# Shaping an antibody interface with ImpC

The target was protein ImpC from Enterobacterales.

Target sequence: MLRINVCFDASKKVPAKIQQALRAEIEKEILSNYERGVVSVGKGSSAEVSISGVDDDEKKVIMQKLEDIWQSDSWLP

Starting antibody Fv, numbered sequentially along each chain: VH: QVQLQESGPGLVKPSQTLSLTCSFSGFSLSTFGSGIGWIRQPSGKGLEWLAHITSSDNKNYNPSLKSRLTISKDTSKNQVSLKITSVTAADTAVYFCAHWHDLSIGSTYWGQGTLVTVSS VL: DIQMTQSTSSLSASVGDRVTITCRASQSYIYYINWYQQKPGKAVKLLIYYASNLASGVPSRFSGSGSGTDYTLTISSLQQEDFATYFCQQDGGYRWTFGQGTKLEIK

Predicted starting complex, target first:
Amino acid sequence: MLRINVCFDASKKVPAKIQQALRAEIEKEILSNYERGVVSVGKGSSAEVSISGVDDDEKKVIMQKLEDIWQSDSWLP
Amino acid sequence: QVQLQESGPGLVKPSQTLSLTCSFSGFSLSTFGSGIGWIRQPSGKGLEWLAHITSSDNKNYNPSLKSRLTISKDTSKNQVSLKITSVTAADTAVYFCAHWHDLSIGSTYWGQGTLVTVSS
Amino acid sequence: DIQMTQSTSSLSASVGDRVTITCRASQSYIYYINWYQQKPGKAVKLLIYYASNLASGVPSRFSGSGSGTDYTLTISSLQQEDFATYFCQQDGGYRWTFGQGTKLEIK
């Protein structure tokens, strides 16, 4: 089962609408290609992304897709 | 502890290629969300974005300069390079590199800049 | 194709003054607007992110606001160290776009 966890730096203000829109875009653009997957978007002590439930080659593909989402502004509310 | 330092030739002759290096510490450019950009400022003028490169090796260039620009990274050396071909006096400027992180919004760091003069 | 315009290139003020610097975006993008401070020989410093949030370590006399396409940086009581050039900036859409800068000078 693919698991994507996106963690913003909790010391910075990130609007809830931004977090919700990012989660929705990841579900639409990435999870839609998998039979089973979950994504969580939140805040924590360190800024990071973790991907599990797939091999290293597939992690690289997913990381590239995540980067493409960040560089696009079409998903922003 | 994020630090960036630009280095360049100081003086470059017209028509030559200008090579710049951004050496950094306190972050990794192989970490998701990290990026480095290049910005320049001619004397008494505004800031002009040139290019950026991300941890996933995504590259974006200022469209007005794209044909002359090449950005690359060497993550093992903690360096990002920018090349500008066919320089003229219009390329005389202070050159800055800057770091951002997509997941640490409001944490943008700049180097102090390096002056490059294009003169015969 | 976001363009950032700072129509005022310089502004004279005295220590203790309230100062407002303006920036117009070609589109309404409140979540992408940042403000920077630049002093000669120093690294450019982020002051405000997402139009209104104070960056870490920035004094509370700095504030940002925006409505539609109009954005402002305000210094509530000008200090000697605040004489600098100020840039607004947008960082969405795969590139960075800066305003022309407003130089704040001592009167």
């Amino acid at each position: 089962m693919l698991r994507i966890n996106v963690c913003f730096d909790a010391s910075k203000k990130v609007p809830a609408k931004i977090q919700q829109a990012l989660r929705a875009e990841i579900e639409k653009e990435i999870l839609s290609n998998y039979e089973r997957g979950v994504v969580s978007v939140g805040k924590g002590s360190s800024a990071e992304v973790s991907i599990s439930g797939v091999d290293d080659d597939e992690k690289k593909v997913i990381m590239q897709k995540l980067e493409d989402i960040w560089q696009s502004d079409s998903w922003l509310p | 502890q994020v630090q960036l330092q630009e280095s360049g030739p100081g003086l470059v002759k017209p028509s030559q290629t200008l090579s710049l290096t951004c050496s950094f510490s306190g972050f990794s450019l192989s970490t998701f969300g990290s990026g480095i950009g290049w910005i320049r400022q001619p004397s008494g003028k505004g800031l002009e974005w040139l290019a950026h490169i991300t941890s996933s090796d995504n590259k974006n260039y200022n469209p007005s300069l794209k044909s002359r620009l090449t950005i690359s990274k060497d993550t093992s050396k903690n360096q990002v390079s920018l090349k500008i071909t066919s320089v003229t006096a219009a390329d005389t400027a202070v050159y800055f590199c800057a770091h951002w992180h997509d997941l640490s919004i409001g944490s943008t760091y700049w180097g102090q800049g390096t002056l490059v003069t294009v003169s015969s | 194709d976001i363009q950032m315009t700072q129509s005022t290139s310089s502004l004279s003020a005295s220590v203790g003054d309230r100062v407002t610097i303006t920036c117009r975006a070609s589109q309404s993008y409140i979540y992408y607007i940042n403000w920077y401070q630049q002093k000669p020989g120093k690294a450019v410093k982020l002051l405000i992110y997402y139009a209104s949030n104070l960056a870490s370590g920035v004094p509370s006399r700095f504030s940002g606001s925006g409505s539609g396409t109009d954005y402002t940086l305000t210094i509530s009581s000008l200090q000697q160290e605040d004489f600098a050039t100020y840039f607004c900036q947008q960082d969405g859409g795969y590139r960075w776009t800066f305003g022309q800068g407003t130089k704040l000078e001592i009167k």

All structures and all effects of mutations were inferred from computational predictions, not measured.

## Light-chain tyrosines and the target's Pro15 region

The first candidate carried light-chain Y50E, in CDR-L2, and predicted binding was weaker. Tyr50 had rested against the target's Pro15, whereas the glutamate variant could not be placed reliably. Aromatic rings stack well on proline, and a charged carboxylate was probably a poor substitute. The starting sequence remained the working design.

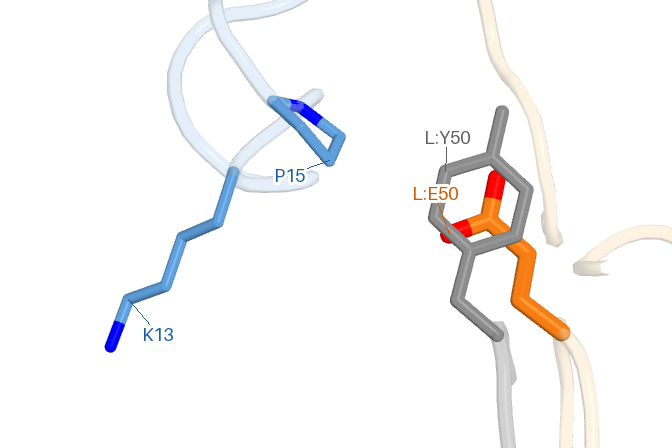
Light-chain Y50E near the target's Lys13 and Pro15, with the old side chain in gray, the new one in orange and target residues in blue. Dashes in these pictures mark polar contacts in a single prediction; a bond that most other predictions lack is treated as absent in the text.

Heavy-chain N60Q, in CDR-H2, was next combined with light-chain Y31L, in CDR-L1, and the modelled interface deteriorated. Asn60 had formed a hydrogen bond to the target's Gln71, while Tyr31 had covered its Pro15 and Ile18. The new contacts were uncertain. A longer amide might have misaligned the bond, or leucine might have covered less surface than the ring, but the effects could not be separated. Neither mutation was kept.

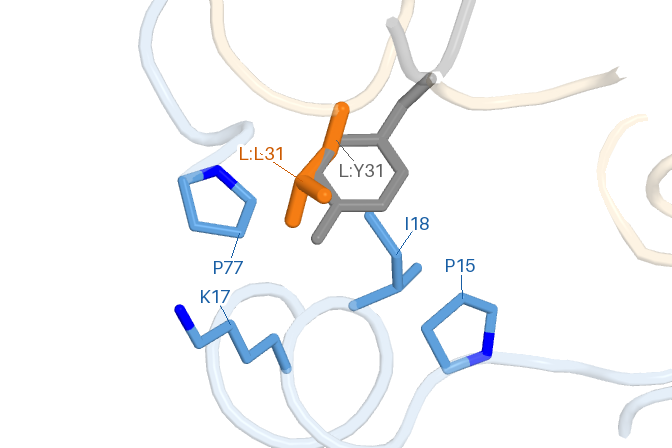
Light-chain Y31L beside the target's Pro15, Lys17, Ile18 and Pro77.

## Heavy-chain loops at the target's helix and strands

Heavy-chain F32Y, in CDR-H1, was predicted to destabilize the complex severely. Phe32 had sat in a largely nonpolar patch formed by the target's strand residue Val49 and helix residues Met63, Leu66, Glu67 and Trp70. No dependable arrangement emerged for tyrosine. Since it adds only a hydroxyl, the patch probably lacked either room or a hydrogen-bond partner for that group.

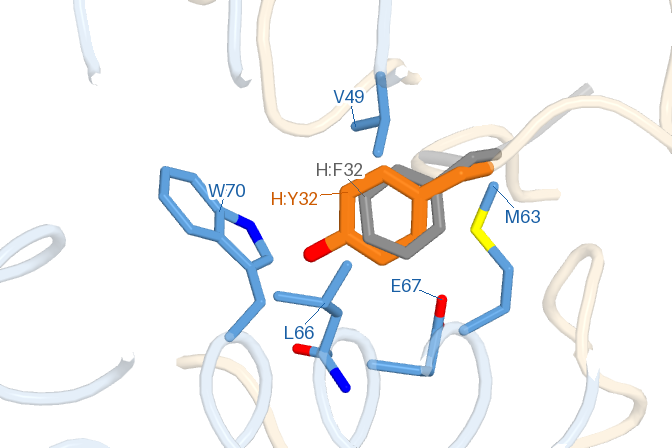
Heavy-chain F32Y among the target's Val49, Met63, Leu66, Glu67 and Trp70.

With heavy-chain S104K, in CDR-H3, the modelled interaction became much weaker. Ser104 had been hydrogen-bonded to the target's Asp9. Lysine might seem a natural partner for an aspartate, but the variant had no well-defined binding geometry. Its long side chain may have overshot Asp9 or brought positive charge too near the target's Lys12.

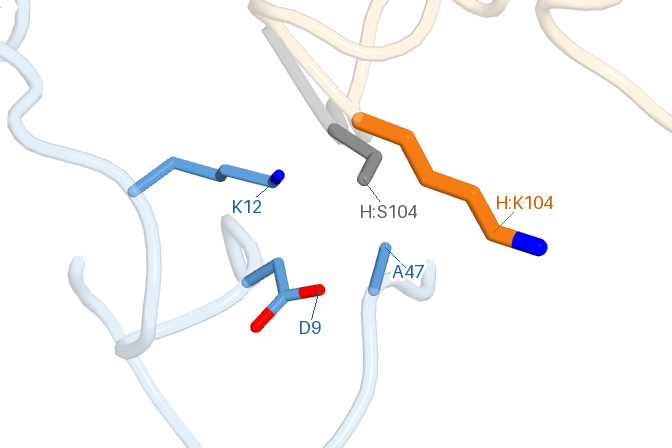
Heavy-chain S104K with the target's Asp9, Lys12 and Ala47.

Pairing heavy-chain S104Y with the light-chain framework mutation Y49W made predicted binding far weaker. This candidate replaced both the serine that bonded to the target's Asp9 and a tyrosine that lay against its Lys12 and bonded to its Lys13 backbone. Neither new ring could be located with confidence. The result fitted a need for a small residue at heavy-chain position 104, although the tryptophan could also have contributed.

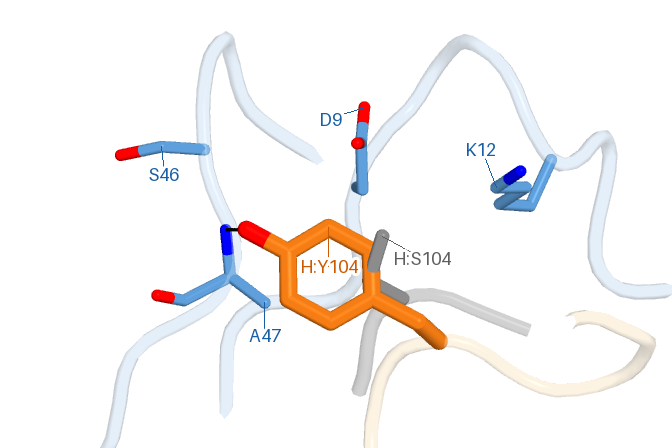
Heavy-chain S104Y near the target's Asp9, Lys12, Ser46 and Ala47.

Heavy-chain S56L, in CDR-H2, was predicted to stabilize the complex greatly. Serine had made a hydrogen bond to the target's Glu67. Leucine gave up that bond but still leaned on Glu67 and also reached Met63, plausibly extending the nonpolar contact along the helix.

Elsewhere, heavy-chain Asn58 gained a hydrogen bond to the target's Glu67, perhaps compensating for the serine. Heavy-chain Ser104 settled against the target's Asp9, and light-chain Tyr29 against its Asp73. This candidate became the working design.

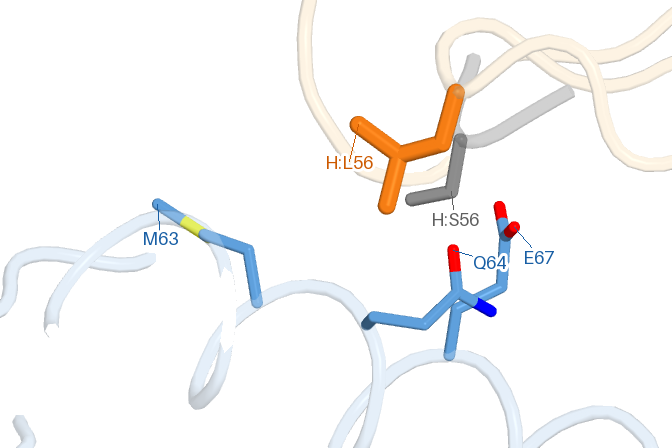
Heavy-chain S56L beside the target's Met63, Gln64 and Glu67.

The next candidate added heavy-chain F32M and I105P, and the modelled interface improved. Met32 occupied the same patch as phenylalanine but lost contact with the target's Glu67. In CDR-H3, Ile105 had only grazed the target's Lys12, whereas proline fitted against both Lys12 and Val14 and may have stiffened the loop.

Heavy-chain Leu103 also reached the target's Val6, and light-chain Asn53 bonded to its Lys13 backbone, while heavy-chain Asn58 stopped packing against its Glu67. Both mutations were carried forward, though this comparison alone could not assign the gain to either.

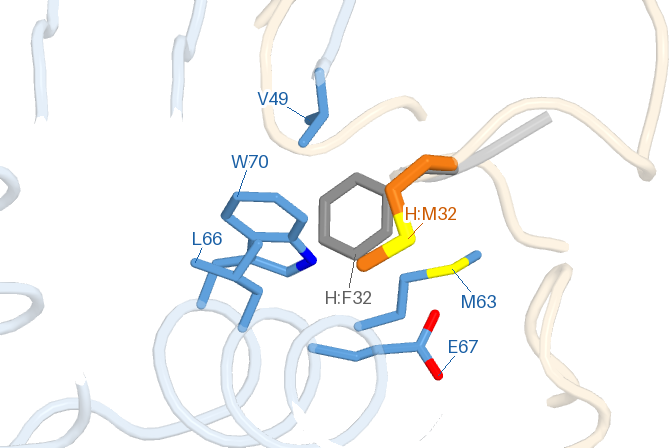
Heavy-chain F32M among the target's Val49, Met63, Leu66, Glu67 and Trp70.

## Light-chain contacts with the target's loops

Light-chain Y32K and N53D together strengthened the modelled interaction. In CDR-L1, Lys32 preserved the tyrosine's contact with the target's Leu76. In CDR-L2, Asp53 stayed against the target's Lys13 but lost the backbone hydrogen bond. These contacts did not explain the gain. Charge complementarity was one possibility, since the new lysine lay near the target's Asp73 and the new aspartate beside its Lys13. Both mutations entered the working design.

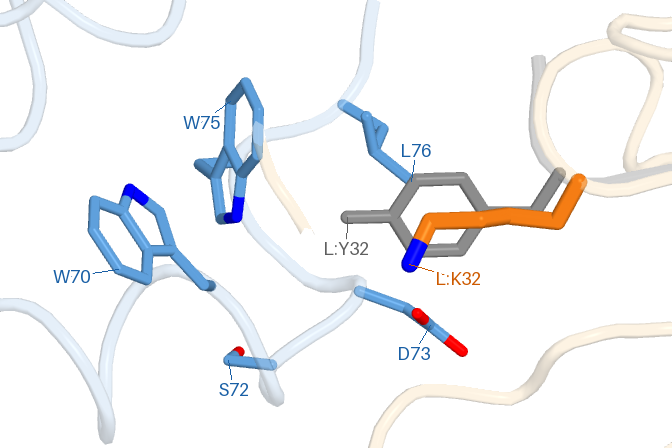
Light-chain Y32K near the target's Trp70, Ser72, Asp73, Trp75 and Leu76.

Light-chain G93T, in CDR-L3, left predicted binding essentially unchanged. Glycine had just brushed the target's Gln71, and threonine lay against the neighbouring Ser72. There appeared to be room for a small side chain but little benefit from it, so the working design retained glycine.

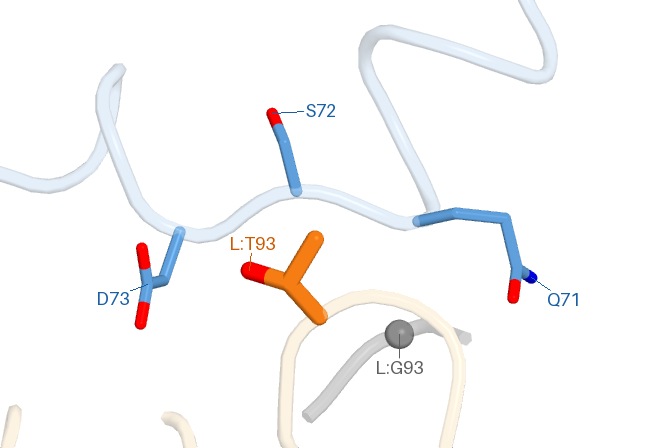
Light-chain G93T near the target's Gln71, Ser72 and Asp73, with the previous binder superimposed on the new pose.

## The heavy-chain surface around the target's Trp70

Heavy-chain L103W, in CDR-H3, caused the modelled interface to deteriorate sharply. Leu103 had nestled among the target's Val6, Phe8, Ala47 and Trp70, with its backbone hydrogen-bonded to that of Asp9. The tryptophan variant yielded no trustworthy pose. Its indole was probably too bulky for this space and may have displaced the backbone pairing as well.

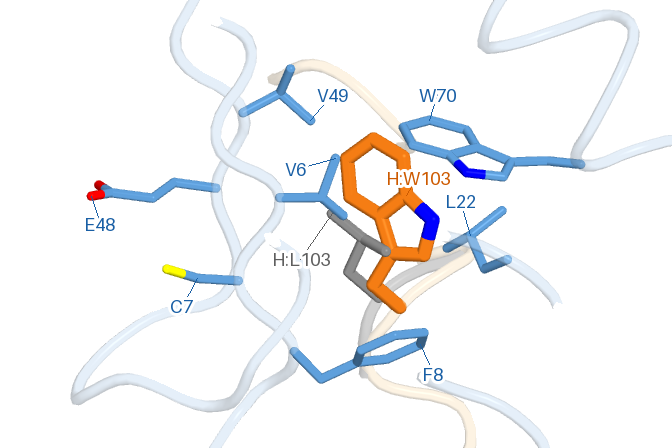
Heavy-chain L103W superimposed on the earlier design's pose, among target residues including Val6, Phe8, Val49 and Trp70.

A candidate with heavy-chain M32L and N58F had much weaker predicted binding and was set aside. Leu32 remained in the nonpolar patch, exchanging contact with the target's Leu66 for Glu67. Asn58 had made hydrogen bonds to the target's Gln64 and Glu67, whereas phenylalanine merely skimmed Gln64, Asp68 and Gln71. Losing those bonds on a polar stretch of helix was a plausible cause, but the branched leucine might also have fitted poorly.

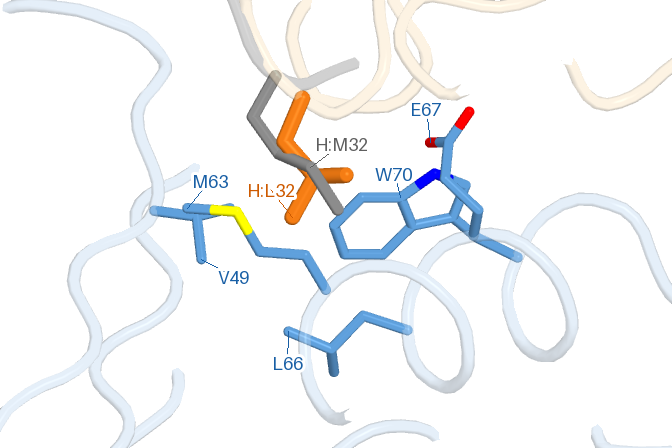
Heavy-chain M32L with the target's Val49, Met63, Leu66, Glu67 and Trp70.

Heavy-chain L56D combined with light-chain Y31S was predicted to destabilize the complex greatly. Leu56 had lain against the target's Met63 and Glu67, and Tyr31 against its Pro15, Ile18 and Pro77. Where the replacements sat was unclear. Aspartate would be expected to repel Glu67, and serine could cover little of the tyrosine's footprint, so either or both could have been responsible. The working design was unchanged.

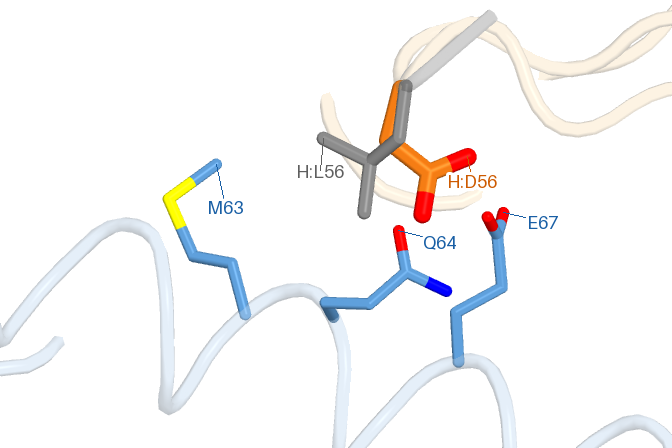
Heavy-chain L56D overlaid on the earlier design's pose, beside the target's Met63, Gln64 and Glu67.

Heavy-chain M32F restored the original phenylalanine, and predicted binding grew stronger. The ring kept methionine's contacts with the target's Val49, Met63, Leu66 and Trp70 and regained Glu67, against which heavy-chain Asn58 also packed again. A rigid, flat side chain apparently filled this patch better than a flexible one, and the mutation was retained.

This reversal suggested that the earlier gain from heavy-chain F32M and I105P had come from the proline, although the light chain had changed in between. A favorable pair of mutations can conceal an unfavorable member.

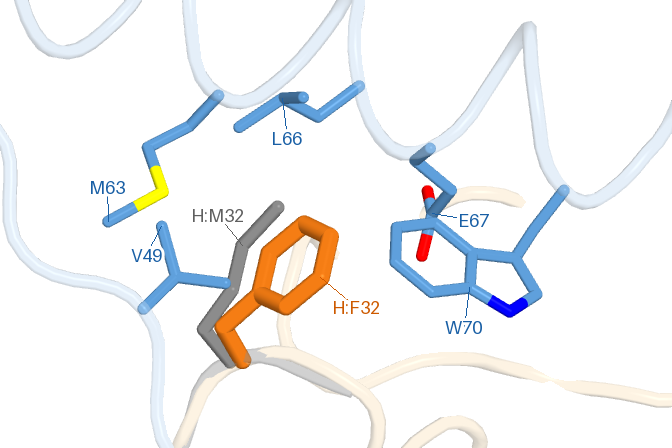
Heavy-chain M32F among the target's Val49, Met63, Leu66, Glu67 and Trp70.

## CDR-H3 along the target's strand and adjoining loop

When heavy-chain H101S and L103N were introduced together, the modelled interaction became far weaker. His101 had touched the target's Ala47, but serine made no consistent contact. Asn103 kept the backbone bond to the target's Asp9, stayed against Ala47 and Trp70, and added a hydrogen bond to the Cys7 backbone, yet it lost leucine's contacts with Phe8 and Glu48. The extra bond apparently could not repay the packing lost across the two positions, and neither mutation was kept.

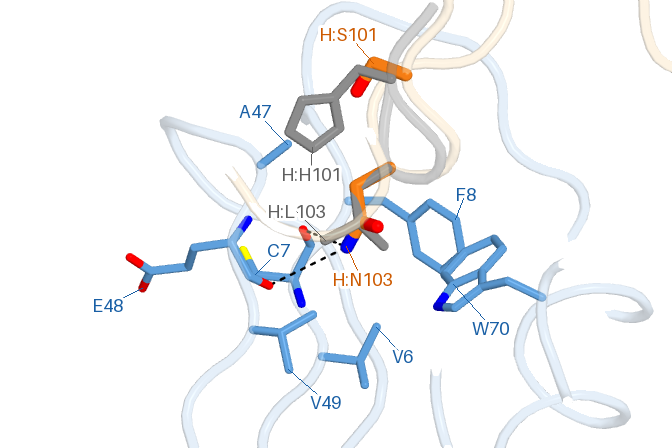
Heavy-chain L103N and H101S near target residues including Cys7, Phe8, Ala47, Glu48 and Trp70.

With heavy-chain P105Q, the modelled interface deteriorated severely. Proline's packing against the target's Lys12 and Val14 disappeared, and glutamine found no stable partner. Light-chain Tyr29 also lost its packing against the target's Asp73, suggesting that the effect spread across the interface. Proline, which probably supplied both a compact nonpolar surface and a favorable loop shape, stayed in place.

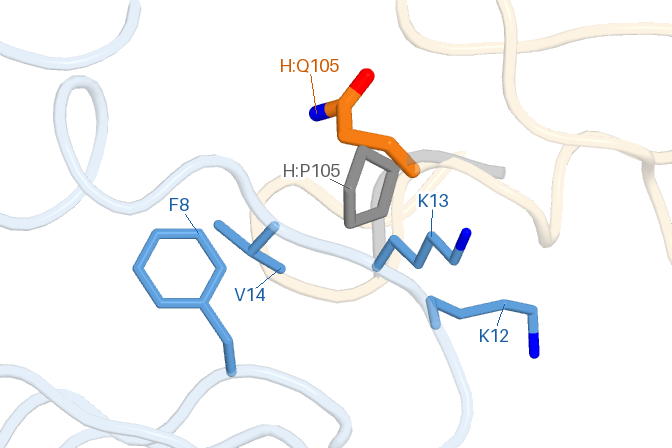
Heavy-chain P105Q beside the target's Phe8, Lys12, Lys13 and Val14.

## The interface as a whole

The best design overall carried heavy-chain S56L and I105P with light-chain Y32K and N53D. Its interface was modelled with confidence, and its predicted binding was far stronger than that of the starting antibody.

Final design: VH: QVQLQESGPGLVKPSQTLSLTCSFSGFSLSTFGSGIGWIRQPSGKGLEWLAHITSLDNKNYNPSLKSRLTISKDTSKNQVSLKITSVTAADTAVYFCAHWHDLSPGSTYWGQGTLVTVSS VL: DIQMTQSTSSLSASVGDRVTITCRASQSYIYKINWYQQKPGKAVKLLIYYASDLASGVPSRFSGSGSGTDYTLTISSLQQEDFATYFCQQDGGYRWTFGQGTKLEIK

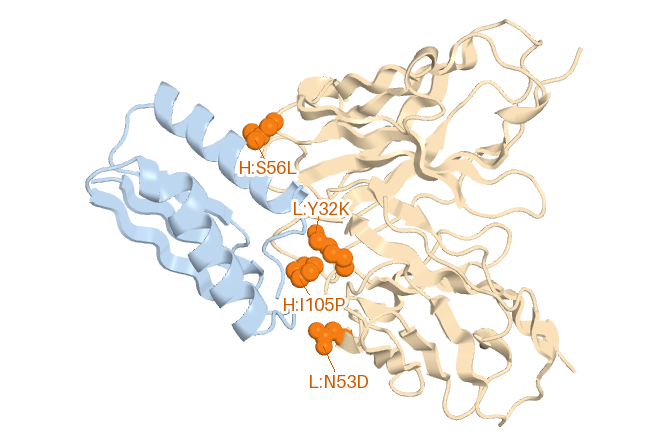
The whole final complex, with the target in pale blue, the binder in pale orange and side chains that differ from the start as orange spheres.

Against ImpC, the predictions favored closely fitted nonpolar side chains on the heavy chain: Phe32 in the patch between the target's Val49 and Trp70, Leu56 beside its Met63, Leu103 against its Phe8 and Trp70, and Pro105 against its Lys12 and Val14. Small polar residues surrounded these, with heavy-chain Thr54 and Asn58 bonding to the target's Glu67 and heavy-chain Ser104 to its Asp9. On the light chain, the predictions favored Tyr50 over the target's Pro15 and, as a pair, Lys32 and Asp53. Support for keeping light-chain Tyr31 and Tyr49 and heavy-chain Asn58 came only from paired mutations.

The clearest changes to avoid were a hydroxyl on heavy-chain Phe32, a bulky ring at heavy-chain 103, long charged or polar side chains at heavy-chain 104 and 105, and glutamate at light-chain 50. Paired mutations also cautioned against an acid at heavy-chain 56 and a polar residue at heavy-chain 103. At those two positions, the predicted interface seemed to depend more on well-fitted nonpolar packing than on a side-chain hydrogen bond.